A nanobody against a PilZ domain-containing protein from Planctomycetia

A phenylalanine on one of the target's strands marked this site, sharing it with aliphatic side chains and a few arginines. The target was a PilZ domain-containing protein from Planctomycetia, possibly just one domain of it, and the binder was a 122-residue nanobody. All structures and outcomes here came from computational prediction rather than measurement, and real binding may differ.

Target sequence: MLESDYLARFRQLTRSVSWGIELPSSWKNYFQEKGPSPSYPGDGRMHPRIRLRTHGVVFFDNPLPSVPRSSRPMGVYTKDFSRQGCGFLINEQLFPEEEIRLVLPSFWTRLTVVRARRITSHCYEIGATLNQRFDPEERAFQPCAVHGPSSLPSSAASTASV

Starting nanobody: QVQLQESGGGLVQAGDSLRLSCTTSGSLRRNAGRGWFRQAPGEEREFGASILVLNLTYYADSVKGRFTISRDNAKNTVYLQMNSLKAEDTAVYYCAADEMGLSIRPEDYDYWGQGTQVTVSS

Co-folded model of the target and the binder:
Amino acid sequence: MLESDYLARFRQLTRSVSWGIELPSSWKNYFQEKGPSPSYPGDGRMHPRIRLRTHGVVFFDNPLPSVPRSSRPMGVYTKDFSRQGCGFLINEQLFPEEEIRLVLPSFWTRLTVVRARRITSHCYEIGATLNQRFDPEERAFQPCAVHGPSSLPSSAASTASV
Amino acid sequence: QVQLQESGGGLVQAGDSLRLSCTTSGSLRRNAGRGWFRQAPGEEREFGASILVLNLTYYADSVKGRFTISRDNAKNTVYLQMNSLKAEDTAVYYCAADEMGLSIRPEDYDYWGQGTQVTVSS
Repeated sequence: MLESDYLARFRQLTRSVSWGIELPSSWKNYFQEKGPSPSYPGDGRMHPRIRLRTHGVVFFDNPLPSVPRSSRPMGVYTKDFSRQGCGFLINEQLFPEEEIRLVLPSFWTRLTVVRARRITSHCYEIGATLNQRFDPEERAFQPCAVHGPSSLPSSAASTASV
Repeated sequence: QVQLQESGGGLVQAGDSLRLSCTTSGSLRRNAGRGWFRQAPGEEREFGASILVLNLTYYADSVKGRFTISRDNAKNTVYLQMNSLKAEDTAVYYCAADEMGLSIRPEDYDYWGQGTQVTVSS
């Protein structure tokens, strides 16, 4: 897949996802902030993070069995990155151990959610482990699987069919 | 194998400008991170400037506003434009590359050049 084709696909994707992220009014110029991301003693980070403030798209590849997720991707605002981790903002609560795919304009990643905290009624700050980084390729845009006609990843759907 | 070669170092006077170049040979990822680090005599190697994924640029506070990192992917070359040079900028300057493109920490850089001396006389 050419890098230009990947970027065009990414731009089309950003027009088709829901955003709805409401930042605190005190966060002026969010996308223009640069430099090292602050870290604190005991925050659990092994590597310093850099601010990377751009639009991204998350696919919910492996949702938790007890947490229903749409098969549709969602828009995110990235926050910061290191070799081991990623922070981003989304208009939905995520939970530890969820596996997600984050697609960016020139690369994509697989992440595992580590923590979430509510910032506003329409903004959750997510911390995730960066499992793998990939170059542009078609797999970045692969749709998530759908669980049949009653497609909720619930105990009723997964256990009742035995 | 990836090799990095710096050029453009030398002796200049305070207030002068200098442009460093770093040419890459071998199979380096096109969107890999590039960084410039420097080491003065008797000191540890310190971060100077970097250009990461999405062309995101970072600068140490000591060089911000005076130095500019850029790249020309067609030439496999990264540049460091150094303006308003000071005696404190005297160091060996190293070019480095990071396959992940997500760090400014020297420990995370995979490939290193041999270094080029920059000497700023007062």

Numbering runs sequentially along each chain, not by an antibody scheme, and residues belong to the nanobody unless assigned to the target. At the outset CDR1 lay by target Arg133 and Asp135, CDR2 covered target Leu52 and Phe107, and CDR3 lay around target Arg83. Each step was applied to the incumbent, the best design up to then, and compared with it.

Step 1. Glu99→Tyr and Ser103→Arg changed CDR3 residues that only grazed target Arg133 and Arg83, respectively. The variant's predicted grip on the target loosened greatly, and it had no reliable pose. A bulky cation beside target Arg83 may have been unwelcome, but the two swaps could not be separated.

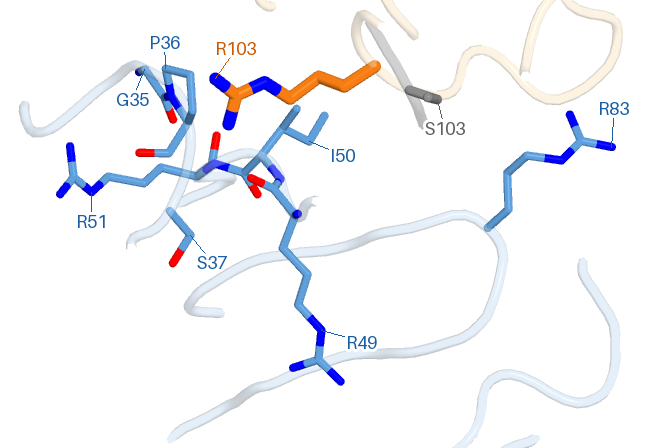
Ser103→Arg, laid onto the earlier design's pose near target Ile50 and Arg83, with the old side chain gray, the new one orange and target residues blue. Dashes in these pictures mark polar contacts in a single prediction; the text counts only contacts that most of the models share.

Step 2. Arg29→Asn in CDR1 came with Asp108→Trp in CDR3. Arg29 had formed a salt bridge with target Asp135 while lying against the like-charged target Arg133, and Asp108 had rested on target Arg83, hydrogen-bonding to it through its own backbone. The predicted call was far worse. The variant could not be placed with confidence, perhaps because both swaps removed a charge complementary to the nearby target surface.

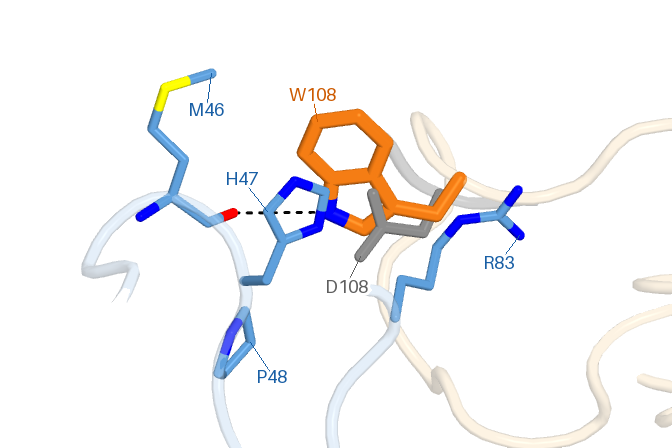
Asp108→Trp, with target His47, Pro48 and Arg83.

Step 3. Arg29→Lys altered the partner of target Asp135, and Val53→Leu lengthened a CDR2 residue touching target Phe107. According to the prediction, this variant bound about as well as the incumbent, which stayed. Lys29 lost the salt bridge, but Leu53 also reached target Arg133, and the Arg30 backbone hydrogen-bonded to target Asp135. Losses and gains may have cancelled.

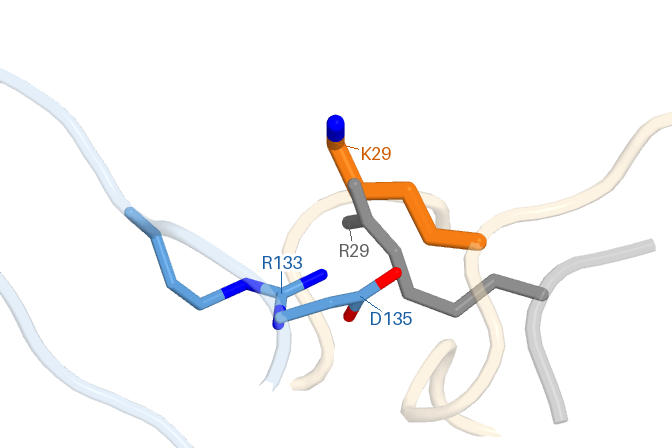
Arg29→Lys, with target Arg133 and Asp135.

Step 4. Arg105→Leu replaced a CDR3 residue that lay on target Pro48 and hydrogen-bonded to the backbone of target Met46. Predicted binding afterwards was, tentatively, unchanged, and the swap was not kept. Leucine retained the proline contact without the hydrogen bond, suggesting that the bond was worth little.

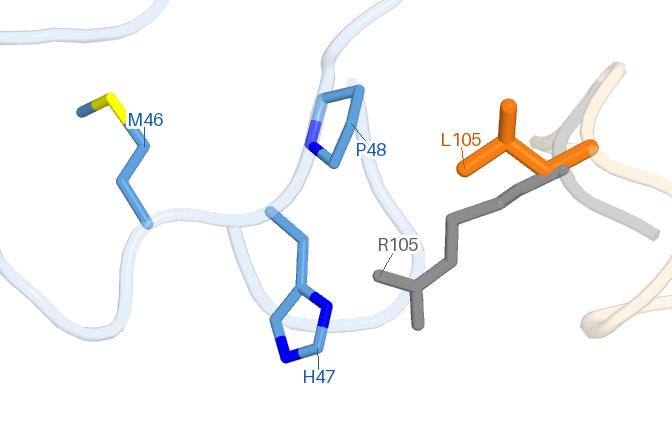
Arg105→Leu, with target Met46, His47 and Pro48.

Step 5. Tyr58→Leu in CDR2 was paired with Gly101→Asp in CDR3. The tyrosine had covered target Gly35 and Ile50 and hydrogen-bonded to the backbone of target Arg51, while the glycine just brushed target Arg133. The modelled grip loosened. Asp101 made a salt bridge with target Arg133, and Leu58 kept the nonpolar contacts and added target Lys34. However, the tyrosine's hydrogen bond vanished, as did one from Asn31 to the backbone of target Ser106, and these losses possibly outweighed the new ion pair.

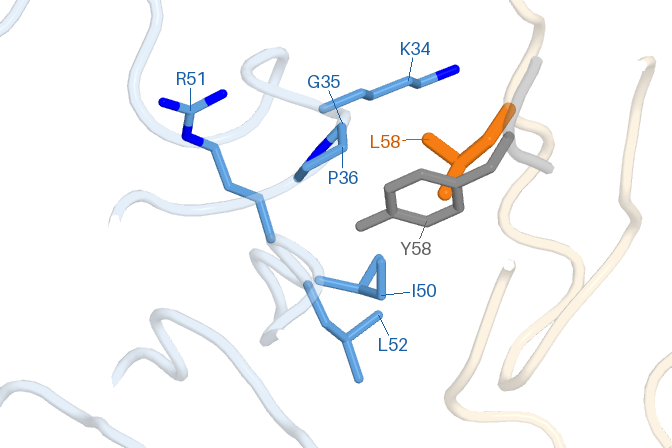
Tyr58→Leu, with target Lys34, Gly35, Ile50 and Arg51.

Step 6. Asn31→Ile changed a CDR1 residue hydrogen-bonded to target Ser106 and Arg133, and Leu54→Asp changed a CDR2 residue nestled among target Leu52, Pro105, Ser106 and Phe107. The computed call was worse, with no dependable pose. Isoleucine cannot make side-chain hydrogen bonds, and aspartate is costly to bury among nonpolar groups, so either could have been responsible.

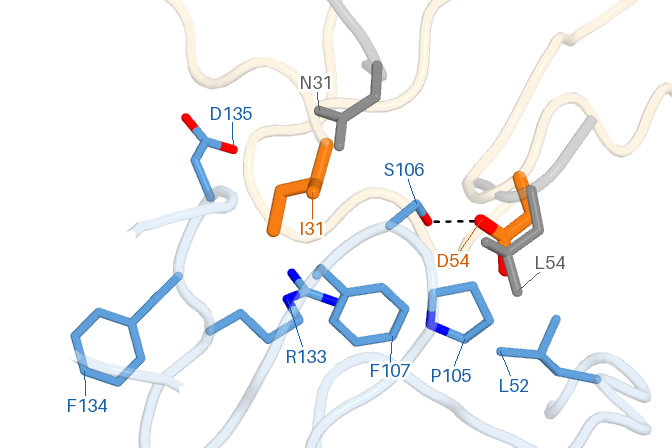
Leu54→Asp and Asn31→Ile, with target Leu52, Ser106, Phe107 and Arg133.

Step 7. Arg30→Tyr replaced a CDR1 residue in marginal contact with target Glu3. The model had the variant binding no differently from the incumbent, so Arg30 remained. The tyrosine hydrogen-bonded to target Glu3, lay against target Asp135 and Pro136, and bonded to that aspartate through its backbone. These extra contacts did not explain the flat result.

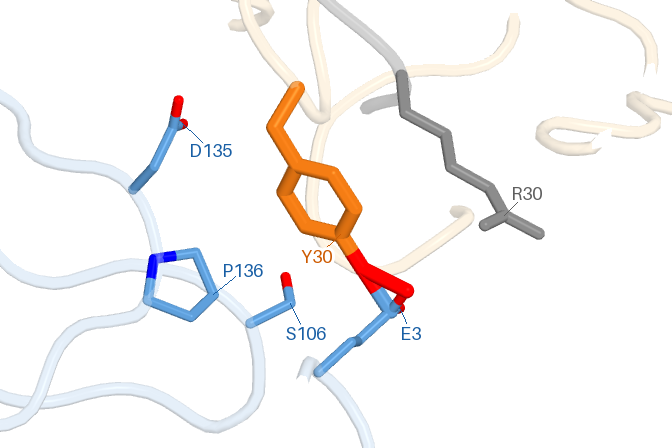
Arg30→Tyr, with target Glu3, Asp135 and Pro136.

Step 8. Leu54→Phe and Met100→Tyr put rings in place of the leucine on target Leu52 and Phe107 and the CDR3 methionine lying against target Arg83 and Arg133. Binding was provisionally predicted to be unchanged, and the incumbent stood. Both rings kept the old contacts, with Phe54 adding target Thr54 and Leu104, and Tyr100 adding target Leu130. The pair could not show whether each swap was neutral or one offset the other.

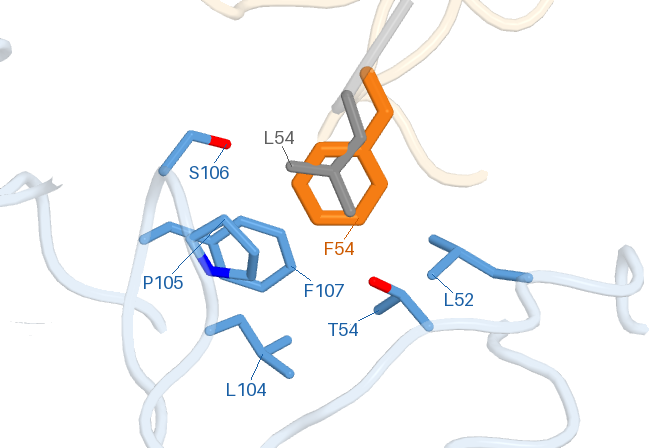
Leu54→Phe, with target Leu52, Thr54, Leu104 and Phe107.

Step 9. Ser103→Tyr enlarged the serine at the fringe of target Arg83, this time with no accompanying swap. The expected grip loosened sharply, and no trustworthy pose emerged. Since an uncharged ring alone did this, the position probably lacked room for a large side chain, which would also fit step 1.

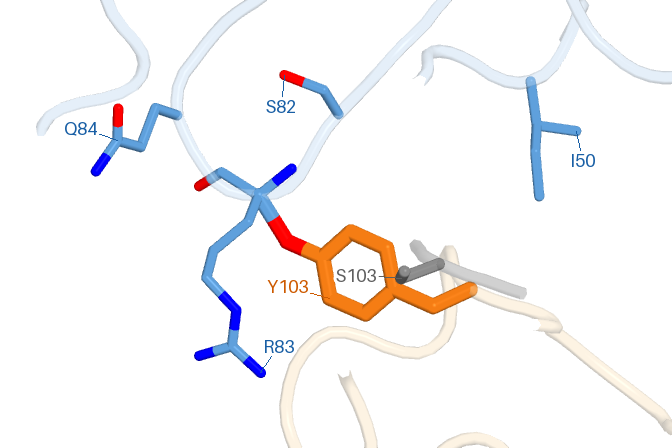
Ser103→Tyr, with target Ile50, Ser82 and Arg83.

Step 10. Leu102→Phe and Arg105→Ser were both in CDR3, where the leucine had touched target Phe81 and Ser82, and the arginine target Met46 and Pro48. The predicted call was better, and this became the incumbent. Phe102 extended its reach to target Phe107, Leu130 and Arg133, whereas Ser105 hardly met the target. A ring filling a largely hydrophobic patch was the likelier explanation, though it was not tested alone.

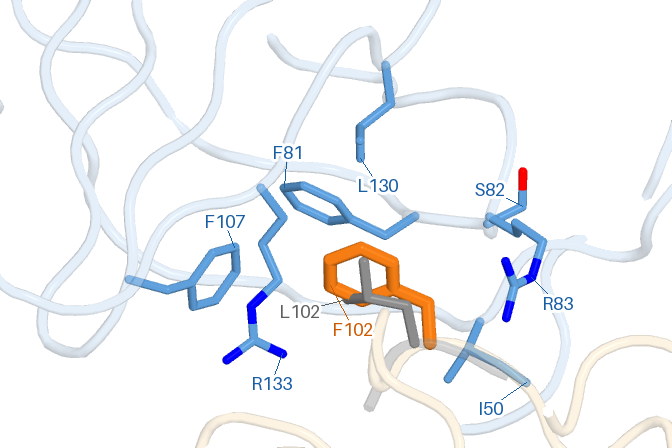
Leu102→Phe, with target Phe81, Ser82, Phe107 and Leu130.

Step 11. Leu56→Asn changed a CDR2 residue that by now only skimmed target Ile50 and Arg51, and Ser105→Thr changed the serine near target Pro48. According to the prediction, the variant bound better than the incumbent, and both swaps were carried forward. Asn56 settled against target Leu52, Thr105 against target Pro48, and Ile104 against target Pro36, although CDR1 lost backbone hydrogen bonds with target Arg133. A snugger fit along the target's loops may have accounted for the gain.

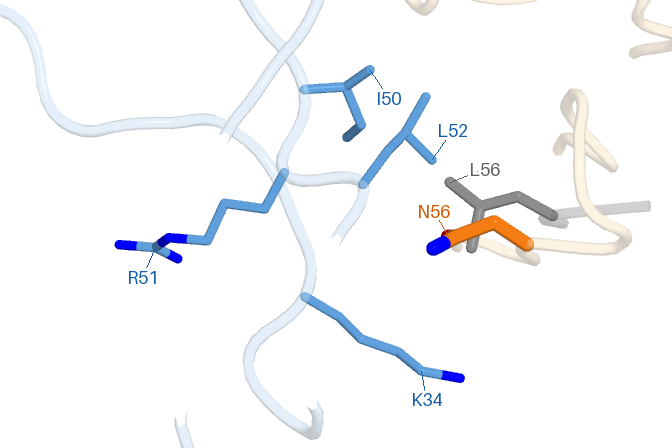
Leu56→Asn, with target Lys34, Ile50, Arg51 and Leu52.

Step 12. Glu99→Lys and Met100→Thr replaced neighbours whose backbones both now hydrogen-bonded to target Arg133, with the methionine also spanning target Arg83 and Arg133. Predicted binding was tentatively reduced, and the pair was dropped. Lys99 lost its hydrogen bond, while Thr100 kept its own but no longer lay along target Arg133. Both the charge reversal near an arginine and the shorter side chain were plausible costs.

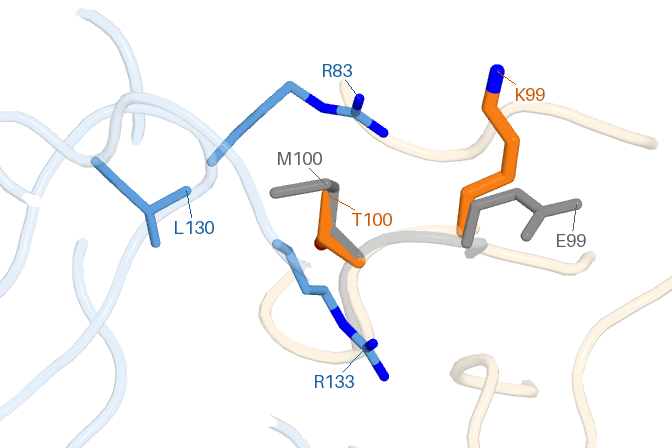
Met100→Thr and Glu99→Lys, with target Arg83, Leu130 and Arg133.

Step 13. Arg29→Lys was tried alone, on an arginine still lying against target Arg133 and bridging to target Asp135. The computed grip loosened, so Arg29 stayed. Lysine touched the aspartate without a salt bridge, and Asn31 now bonded to target Arg133 through its backbone instead of its side chain. The broad guanidinium group apparently offered more than charge, and in step 3 Leu53 may have masked its loss.

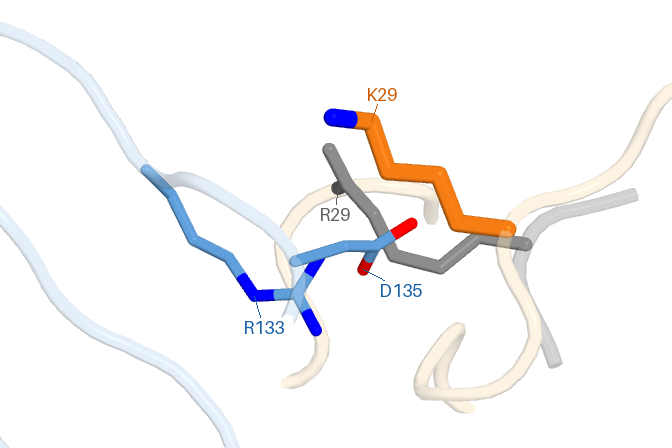
Arg29→Lys, with target Arg133 and Asp135.

Step 14. Phe102→Ile and Ser103→Glu changed the ring seated among target Leu52, Phe81, Ser82, Phe107 and Leu130, and the adjacent serine near target Arg83. The modelled call was far worse. Ile102 touched only target Ser82 and Arg83, and although Glu103 formed a salt bridge with that arginine, Asp108 no longer rested against it. Vacating the hydrophobic patch and crowding position 103 could both have contributed.

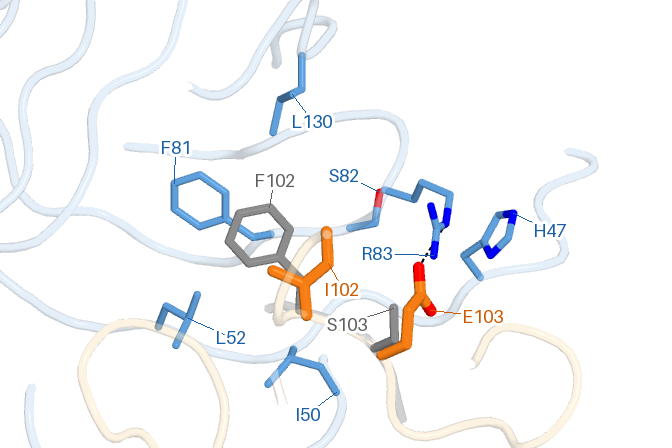
Phe102→Ile and Ser103→Glu, with target Phe81, Ser82, Arg83 and Leu130.

Step 15. Leu54→Phe was made singly, where the leucine now contacted target Thr54, Pro105 and Phe107. The variant was predicted to bind better than the incumbent and replaced it. The ring added target Leu52, Phe81 and Leu104, and nearby Asn56 and Thr57 engaged target Lys34, while Tyr58 and Thr105 each gave up a contact. Phenylalanine probably filled this hydrophobic pocket more completely. In step 8, Tyr100 or the absence of later swaps, such as Phe102, may have hidden that benefit.

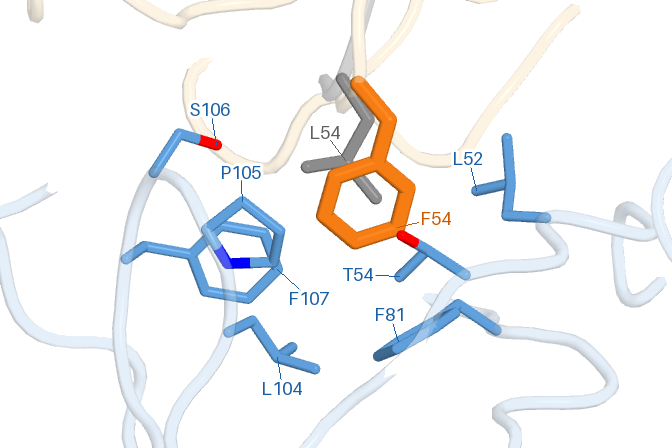
Leu54→Phe, with target Leu52, Phe81, Leu104 and Phe107.

Step 16. Phe54→Arg exchanged the ring enclosed by target Leu52, Phe81, Leu104 and Phe107 for a long cation. Predicted binding was greatly reduced, tentatively, and the variant found no convincing pose. Taken with the aspartate in step 6, this suggested that the pocket disfavoured charge of either sign.

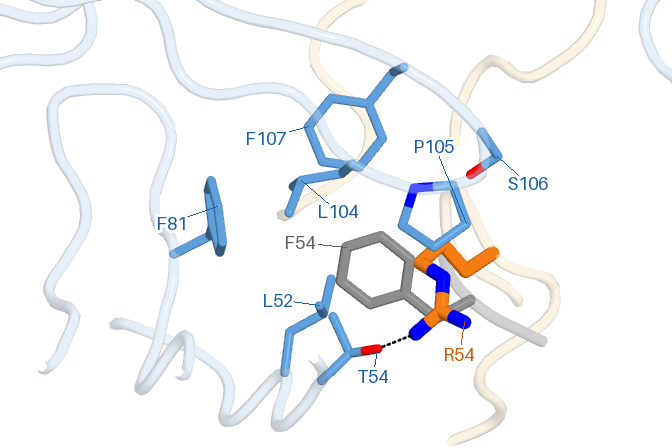
Phe54→Arg, with target Leu52, Phe81, Leu104 and Phe107.

Step 17. Phe54→Leu restored the original residue in that pocket, and Asp108→Pro replaced the aspartate against target Arg83. The predicted grip loosened greatly. Leu54 lost touch with target Phe81, Leu104 and Pro105. Pro108 kept the backbone hydrogen bond to target Arg83 and added contact with target His47, but carried no negative charge. Undoing step 15 probably explained part of the fall, and losing the acid may have deepened it.

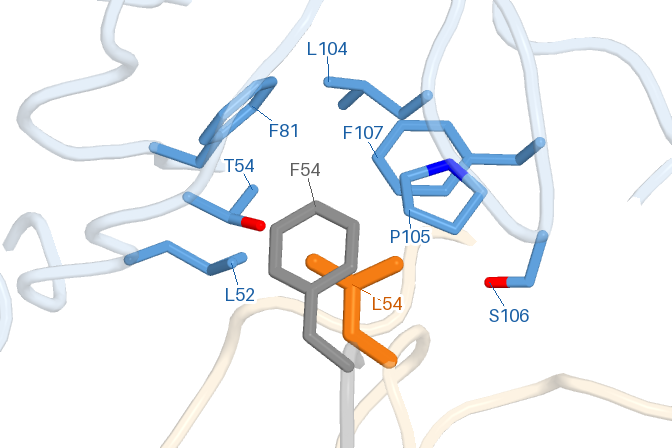
Phe54→Leu, with target Leu52, Phe81, Leu104 and Phe107.

The best design overall was the incumbent from step 15, carrying Leu54→Phe, Leu56→Asn, Leu102→Phe and Arg105→Thr. It was predicted to bind far better than the starting nanobody, with a confidently modelled interface.

Final nanobody: QVQLQESGGGLVQAGDSLRLSCTTSGSLRRNAGRGWFRQAPGEEREFGASILVFNNTYYADSVKGRFTISRDNAKNTVYLQMNSLKAEDTAVYYCAADEMGFSITPEDYDYWGQGTQVTVSS

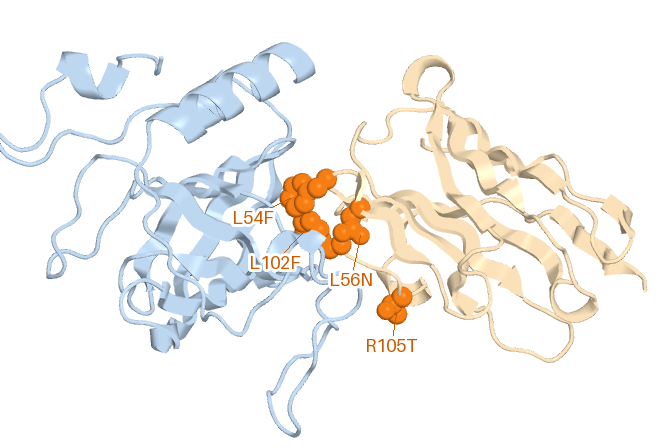
The final complex, with the target pale blue, the binder pale orange and side chains that differ from the start as orange spheres.

Above all, the predictions favoured phenylalanines at positions 54 and 102, converging on target Phe81 and Phe107, with the first also reaching target Leu52 and Leu104 and the second target Leu130. Around this core they favoured keeping Arg29 for target Asp135, Asn31 for target Ser106 and Arg133, and Met100 against both target arginines. Target Arg83 was surrounded by Asp98, Asp108 and Asp110, with salt bridges from the first and last. Modest polar residues suited positions 56 and 105, and position 30 tolerated a ring. The evidence for positions 31, 56, 100, 102 and 108 came only from paired swaps.

The predictions argued against charge at position 54, lysine at 29 and enlarging Ser103, and less directly against replacing Tyr58, Glu99 or Asp108. New salt bridges to the target's arginines did not rescue designs that gave up hydrophobic contact or hydrogen bonds elsewhere.